The target is a relaxase/mobilization nuclease domain-containing protein from Lactobacillales, possibly a single domain of it. Its site is a largely helical surface mixing hydrophobic, polar and charged side chains.

Target sequence: PTWKDQIRQAVDHTMQNPLIRDFQAFQADLKQQAVKVWERGKHLTYQLLGTNYKSRGTKLGLDYEKETIFNELASRQTQARINQQPVRTINATIDPAQSNPGRTPKLPGHSDSTASHS

Starting binder, a 64-residue miniprotein: MSEEEEFRFYVRLFRKGEGGRKTMEKLWRRNPRLAYRVANEMKSPVVKRFLLNILAEMDAEAAQ

This is the structural model for those sequences.
Amino acid sequence: PTWKDQIRQAVDHTMQNPLIRDFQAFQADLKQQAVKVWERGKHLTYQLLGTNYKSRGTKLGLDYEKETIFNELASRQTQARINQQPVRTINATIDPAQSNPGRTPKLPGHSDSTASHS
Amino acid sequence: MSEEEEFRFYVRLFRKGEGGRKTMEKLWRRNPRLAYRVANEMKSPVVKRFLLNILAEMDAEAAQ
Repeated sequence: PTWKDQIRQAVDHTMQNPLIRDFQAFQADLKQQAVKVWERGKHLTYQLLGTNYKSRGTKLGLDYEKETIFNELASRQTQARINQQPVRTINATIDPAQSNPGRTPKLPGHSDSTASHS
Repeated sequence: MSEEEEFRFYVRLFRKGEGGRKTMEKLWRRNPRLAYRVANEMKSPVVKRFLLNILAEMDAEAAQ
């Protein structure tokens, strides 16, 4: 695995945790995996801590570009706000067993021990 | 190039990280159905949501 693959794997791992919902959390989780990330204009730059190896997200792939990451984090934050409002569970939309609102099931996340694992 | 060949080309392109927003926008303008097929074929949920969001933006703008 190349150093770029190590960065890719760290970002993939971070993004598998749905509780990562903003850039600060994204940065903190990557730091726990020895990866520093920062914004530079329209780009994200990633670096393996303790090395000179750094790369812009565009060189790593679409998964790692600023727009892609920020779109996902924003989506997670919006979903978290929706799930925190009581309206979701007591909403009269009960009637449409339409499973509806688009397959946006909120998983409680209780079952996963991974995220707190180091 | 047949539509199936074009489909495989774009799926491969996006999976390699060589395509981005502009690429998806151009594909949508040529064949929005194919653009949606390509986006839905992405294995990365993060990339899939990003691409689908671009397509939704294009659809919304076209509806105005």

The site comprises target M15 and much of the stretch from T58 to E72, which the binder meets mainly with helix 4. All structures and outcomes are computed rather than measured, with each replacement judged from a prediction of the interface. Replacements are made in the binder, always on the best sequence so far, called the working design.

The first variant carries G17P, at a loop glycine that grazes target G61, L62 and E65. With G17P in place, the binder is predicted to roughly match the working design. The proline rests against target K59, apparently for no net gain, and is not kept.

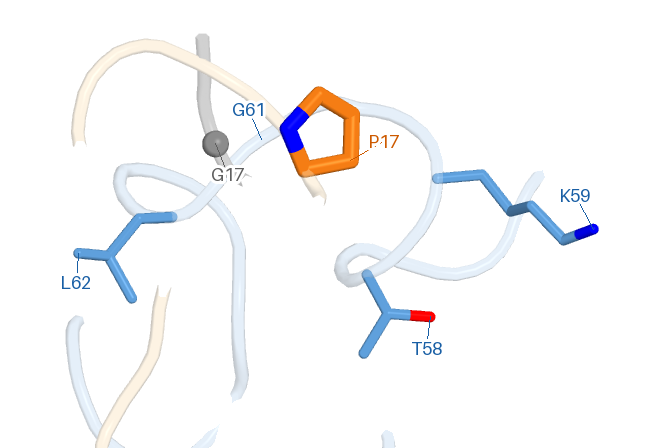
G17P near target T58, K59, G61 and L62, with the old side chain gray, the new one orange and target residues blue. These views use one predicted model apiece and draw its polar contacts as dashes; the description keeps to bonds found in a majority of the models.

S44D replaces a loop serine that hydrogen-bonds to target D63. In this variant, predicted recognition of the target is far poorer than in the working design. No reliable binding pose emerges, probably because aspartate removes a hydrogen-bond donor and sets one negative charge against another.

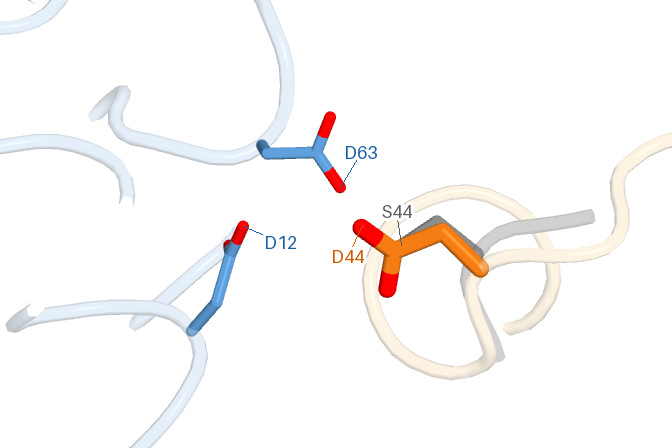
S44D overlaid on the earlier pose, with target D12 and D63.

F14L, V46N, F50W and L51I are combined. Binder F14 lies against target L62, which L51 brushes; V46 contacts target M15 and E72, and F50 contacts target L62, E67, T68 and N71. Modelled engagement wanes sharply, leaving the binder's placement uncertain. Disturbed hydrophobic packing is plausible, but no single replacement can be blamed.

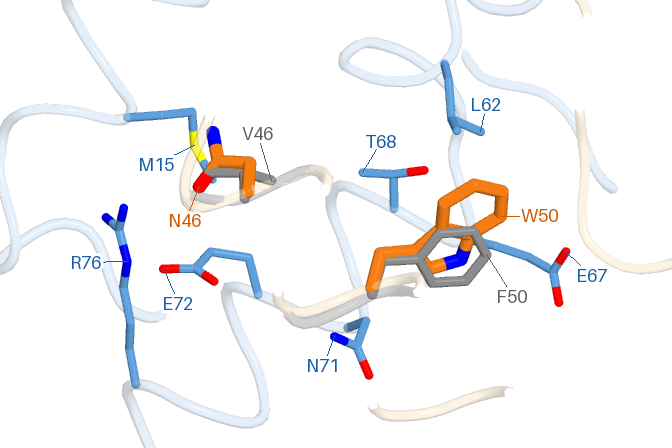
F50W and V46N overlaid on the earlier pose, near target M15, L62, T68 and E72.

F50L alone alters the helix 4 ring that spans target L62, E67, T68 and N71. With F50L in place, the binder is predicted to fall far below the working design. It lacks a dependable pose, suggesting that a smaller hydrophobic side chain cannot stand in for the broad, flat ring.

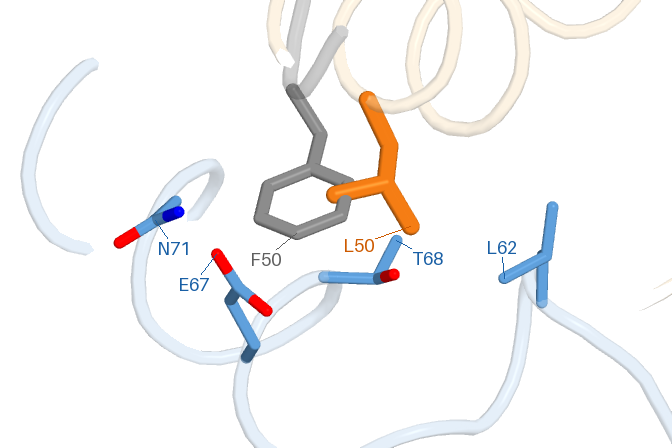
F50L with target L62, E67, T68 and N71.

F50K puts a flexible, positively charged side chain on the same patch. Computed recognition is much poorer than in the working design, and the complex is ill defined. Any attraction to target E67 seems insufficient to repay the lost aromatic packing.

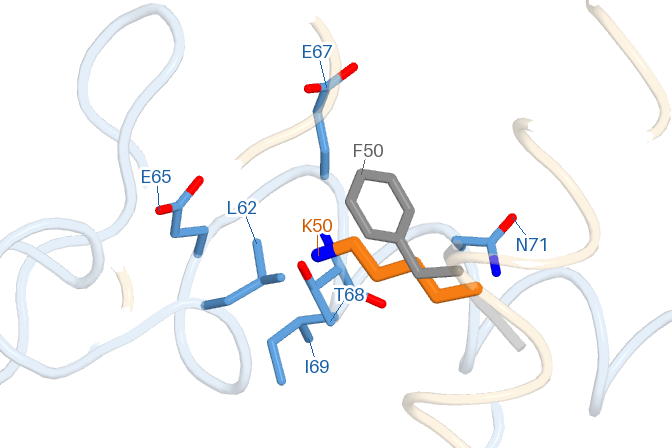
F50K overlaid on the earlier pose, near target L62, E67, T68 and N71.

G20Y, S44Y, V46N and F50T change a helix 2 glycine that skims target L62, the serine bonded to target D63, and the helix 4 residues over target M15 and T68. Predicted engagement wanes relative to the working design. The binder adopts a different pose, with Y20 on target L62 and Y44 on target D63, T68 and E72. Binder N46 hydrogen-bonds to target T68 and touches N71, while T50 holds no steady contact. These new interactions apparently fail to replace the original ones.

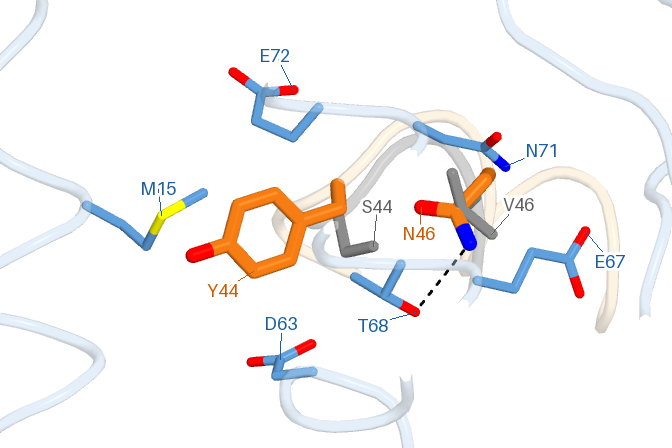
V46N and S44Y near target D63, T68, N71 and E72, with the old binder overlaid on the new pose.

F14I, G19F, V46T and F50N come together. Binder F14 and, marginally, loop residue G19 meet target L62, while V46 and F50 cover the surface from target M15 to N71. With these in place, the binder is expected to underperform the working design by a wide margin. No credible pose is found; losing the F50 ring could suffice, although the effects cannot be separated.

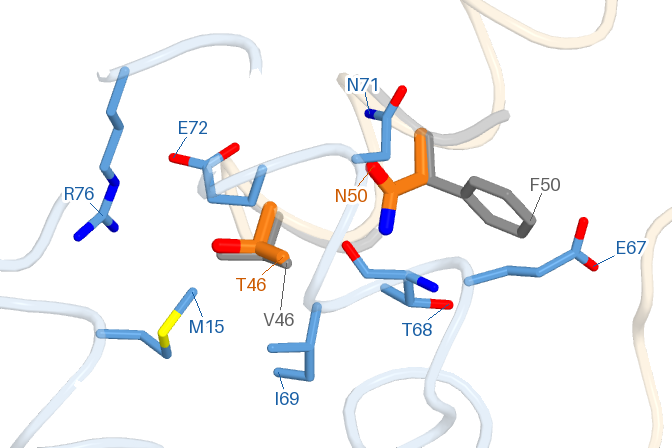
F50N and V46T overlaid on the earlier pose, near target M15, T68, N71 and E72.

The next variant joins R21K, K22W, V47I and N53R. In helix 2, R21 forms a salt bridge with target E67 and K22 has no stable contact. In helix 4, V47 sits on target L62 and D63, and N53 hydrogen-bonds to target N71. Predicted recognition is far poorer than in the working design, with no settled pose. Three replacements preserve charge or polarity class, and the contacts do not reveal which change matters.

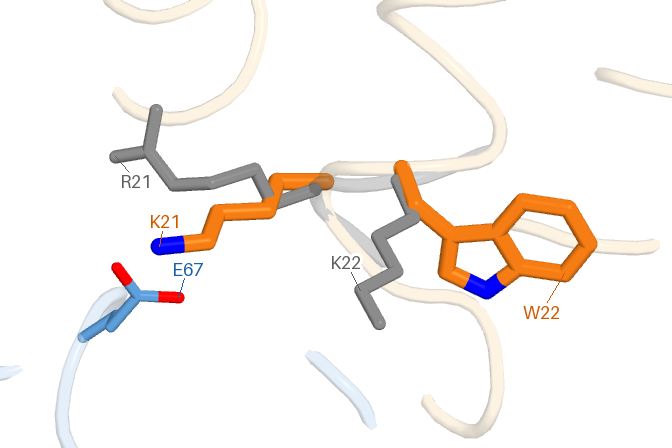
K22W and R21K overlaid on the earlier pose, with target E67.

S44V exchanges the hydroxyl bonded to target D63 for a branched, nonpolar side chain. Modelled engagement wanes steeply, and no trustworthy pose remains. Since uncharged valine fares badly as aspartate does, the serine's hydrogen bond or small size probably matters beyond avoiding repulsion.

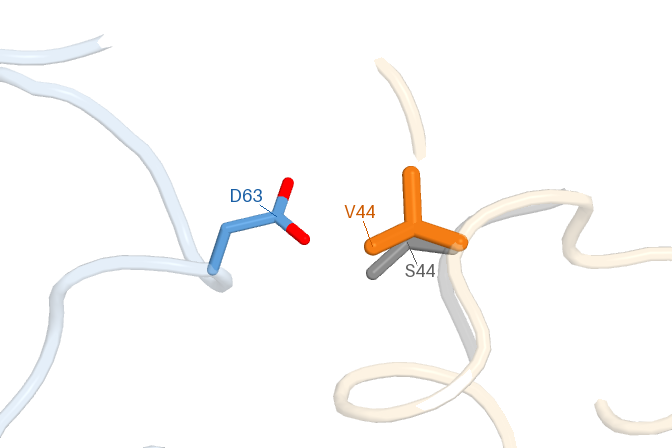
S44V overlaid on the earlier pose, with target D63.

V46I adds one carbon to the side chain lying on target M15 and E72. With V46I in place, the binder is predicted to outperform the working design. Isoleucine keeps the same partners and may fill the space beside the methionine more fully. This variant becomes the working design.

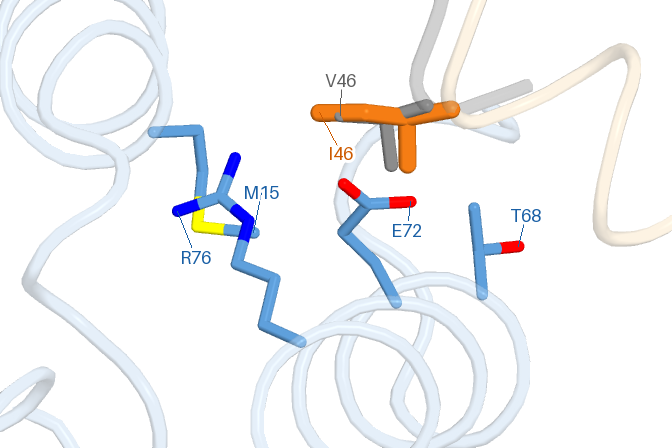
V46I with target M15, T68, E72 and R76.

G17Y, R21Y, V47Y and F50N follow. Binder G17 now grazes target T58, G61 and L62, R21 pairs with target E67, and both V47 and F50 rest on target L62 and nearby residues. Computed recognition is much poorer than in the working design, and the pose is unresolved. Removing a salt bridge and the central ring while adding bulk offers several possible causes.

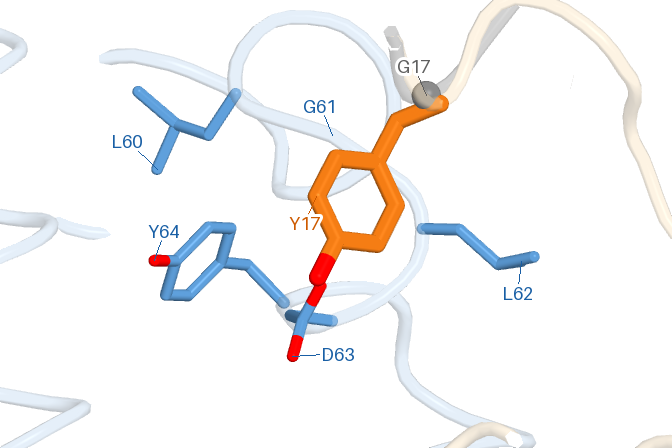
G17Y overlaid on the earlier pose, with target L60 through Y64.

G17A, S44H, V47W and L51F enlarge four binder residues around target L62 and D63: G17 skims the leucine, L51 presses on it, S44 bonds to the aspartate, and V47 touches both. Predicted engagement wanes greatly, without a convincing pose. Crowding or loss of the serine's bond may be responsible.

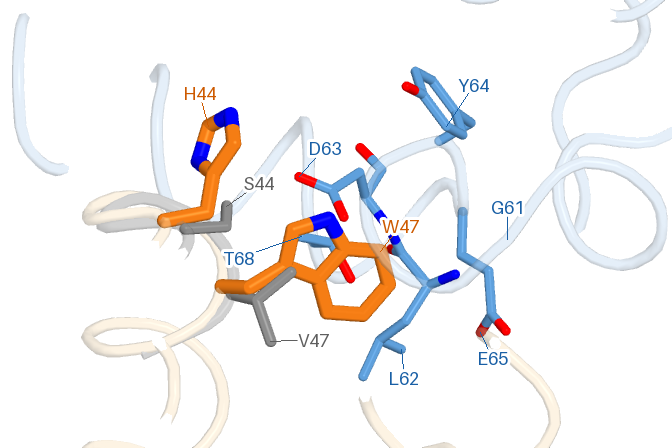
V47W and S44H overlaid on the earlier pose, near target L62, D63 and T68.

G17P is tried alongside I46, again replacing the glycine that brushes target T58, G61 and L62. The binder is predicted to perform about as well as the working design. Proline once more reaches target K59 without evident benefit, so glycine stays.

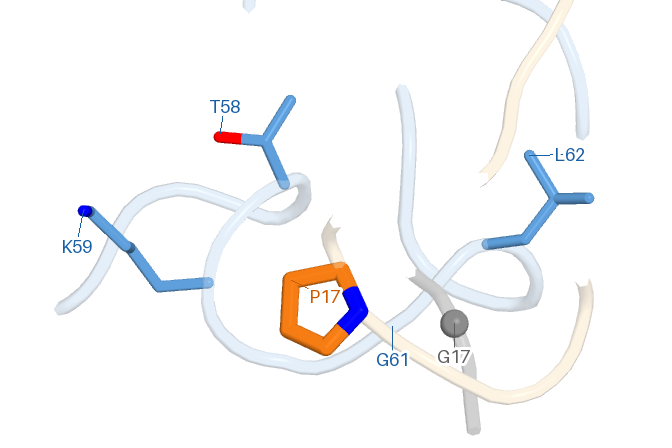
G17P with target T58, K59, G61 and L62.

V47D introduces an acid where valine lies against target L62 and D63. In this variant, expected recognition is far poorer than in the working design, and no firm pose appears. A carboxylate likely suits neither the nonpolar leucine nor the like-charged aspartate.

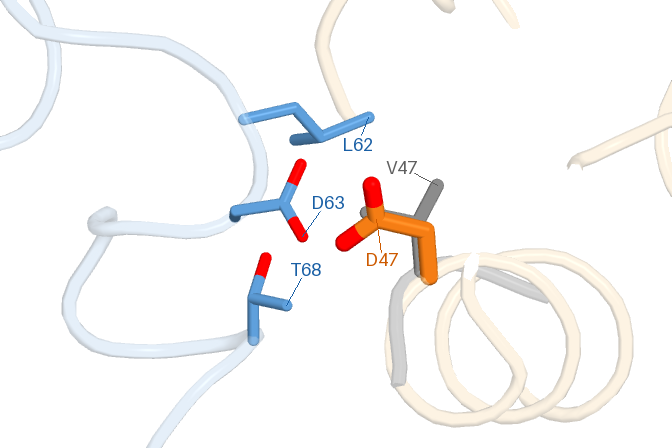
V47D overlaid on the earlier pose, with target L62, D63 and T68.

G20T adds a side chain at a helix 2 position with no steady target contact in the working design. Modelled engagement wanes markedly. Threonine gains no lasting contact, and the hydrogen bond from binder N53 to target N71 disappears. Local contacts do not explain this, though the added bulk might shift the binder's helices.

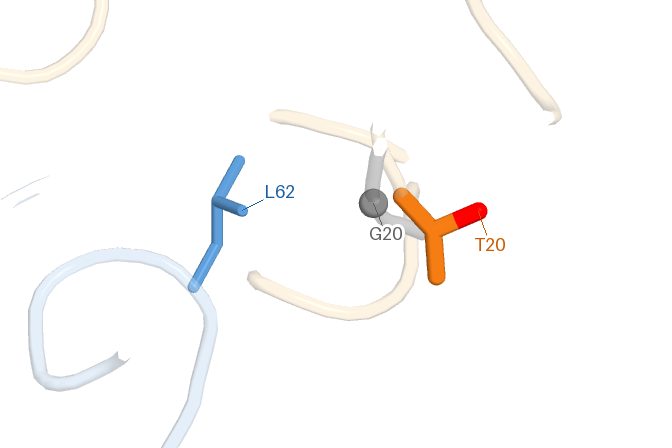
G20T with target L62.

F9Y, I46R, V47I and F50R are made together. Binder F9, in helix 1, has no regular target partner, whereas I46, V47 and F50 form the hydrophobic face over target M15, L62 and T68. The binder is predicted to underperform the working design severely and has no assured pose. Two arginines might complement the acidic site, but their cost in packing plausibly dominates.

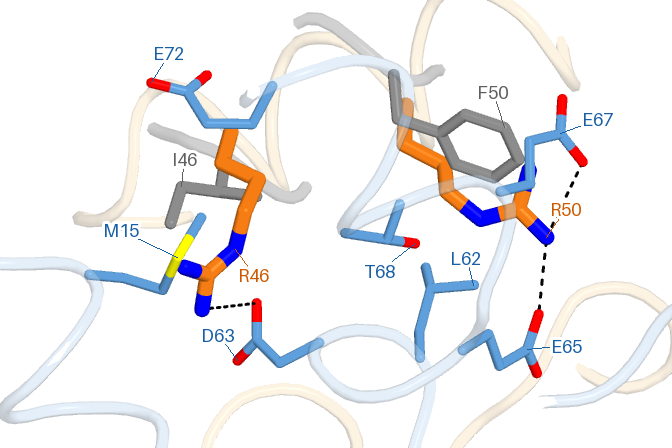
F50R and I46R near target M15, L62, D63, E67 and E72.

V47N places a neutral amide at the valine's contact with target L62 and D63. Predicted recognition is much poorer than in the working design, and the binder's position is doubtful. Together with V47D, this suggests that losing nonpolar character is costly even without added charge.

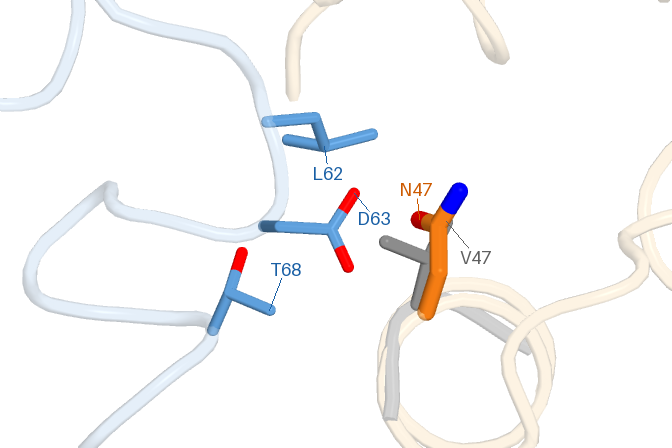
V47N overlaid on the earlier pose, with target L62, D63 and T68.

F50A trims the ring covering target L62, E67, T68 and N71 to a methyl group. Computed engagement wanes drastically, with no well-supported pose. As with leucine and lysine, the likely loss is the ring's wide packing surface.

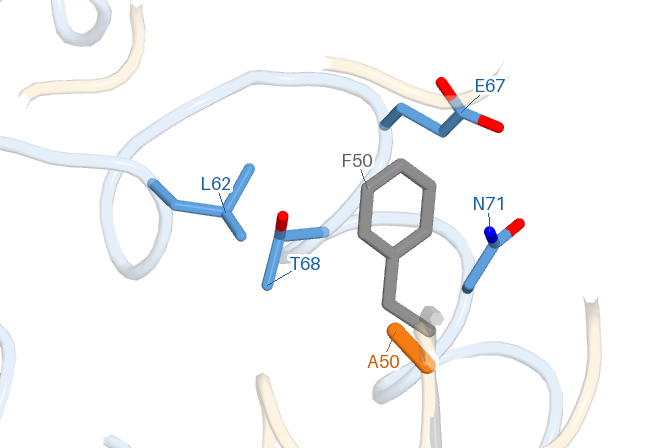
F50A with target L62, E67, T68 and N71.

G17P, E18G, L51F and N53R are combined. In the loop, G17 grazes target T58, G61 and L62 and E18 has no steady partner; in helix 4, L51 lies on target L62 and N53 bonds to target N71. With these in place, the binder is predicted to outperform the working design, and all four are kept. P17 now rests on target K59, L60 and G61, and G18 lightly meets target T58. F51 contacts target L62, which binder F50 no longer touches, and R53 retains the bond to target N71. A flexible glycine may help seat the proline while F51 covers the leucine, but no replacement can be credited individually. G17P alone makes little difference, and L51F and N53R each appear in an earlier, unfavorable combination.

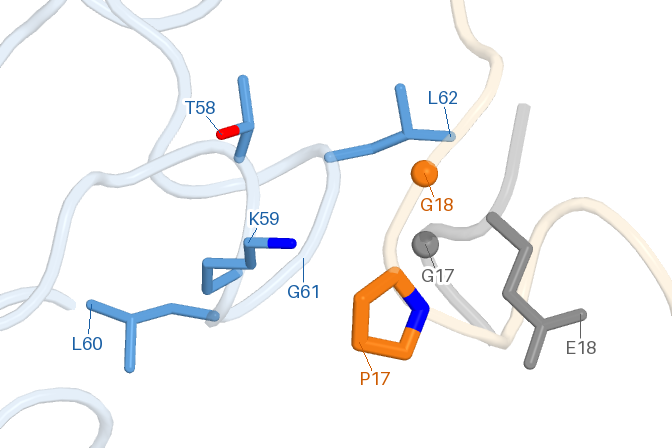
G17P and E18G with target T58 through L62.

This variant, carrying G17P, E18G, V46I, L51F and N53R, is the best overall, with a confidently modelled interface predicted to be far better than the starting one.

Final sequence: MSEEEEFRFYVRLFRKPGGGRKTMEKLWRRNPRLAYRVANEMKSPIVKRFFLRILAEMDAEAAQ

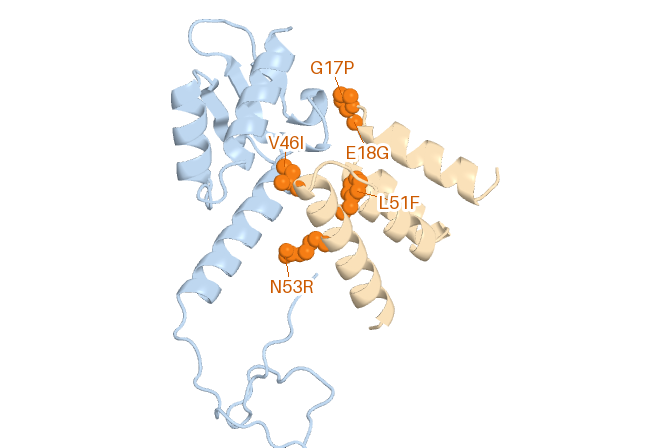
The final complex, with the target pale blue, the binder pale orange and side chains that differ from the start as orange spheres.

For this target, the predictions favor a hydrophobic helix 4 face bordered by polar contacts. Its core is phenylalanine at binder position 50, over target E67, T68 and N71; valine at 47, on target L62 and D63; and isoleucine rather than valine at 46, against target M15 and E72. Binder F14 and F51 also cover target L62. At the edges, the favored design keeps a small hydrogen-bond donor, S44, for target D63, salt bridges from R21 to target E67 and from R49 to target E72, and a bond from R53 to target N71. The P17–G18 loop adds contact with target T58 through G61. The contributions of these arginines, F14 and F51 are not isolated, and the loop change is favored only within its combination.

The predictions argue against leucine, lysine or alanine at position 50, polar or acidic side chains at 47, and aspartate or valine at 44. They also favor glycine over threonine at 20, even though that position makes little direct contact.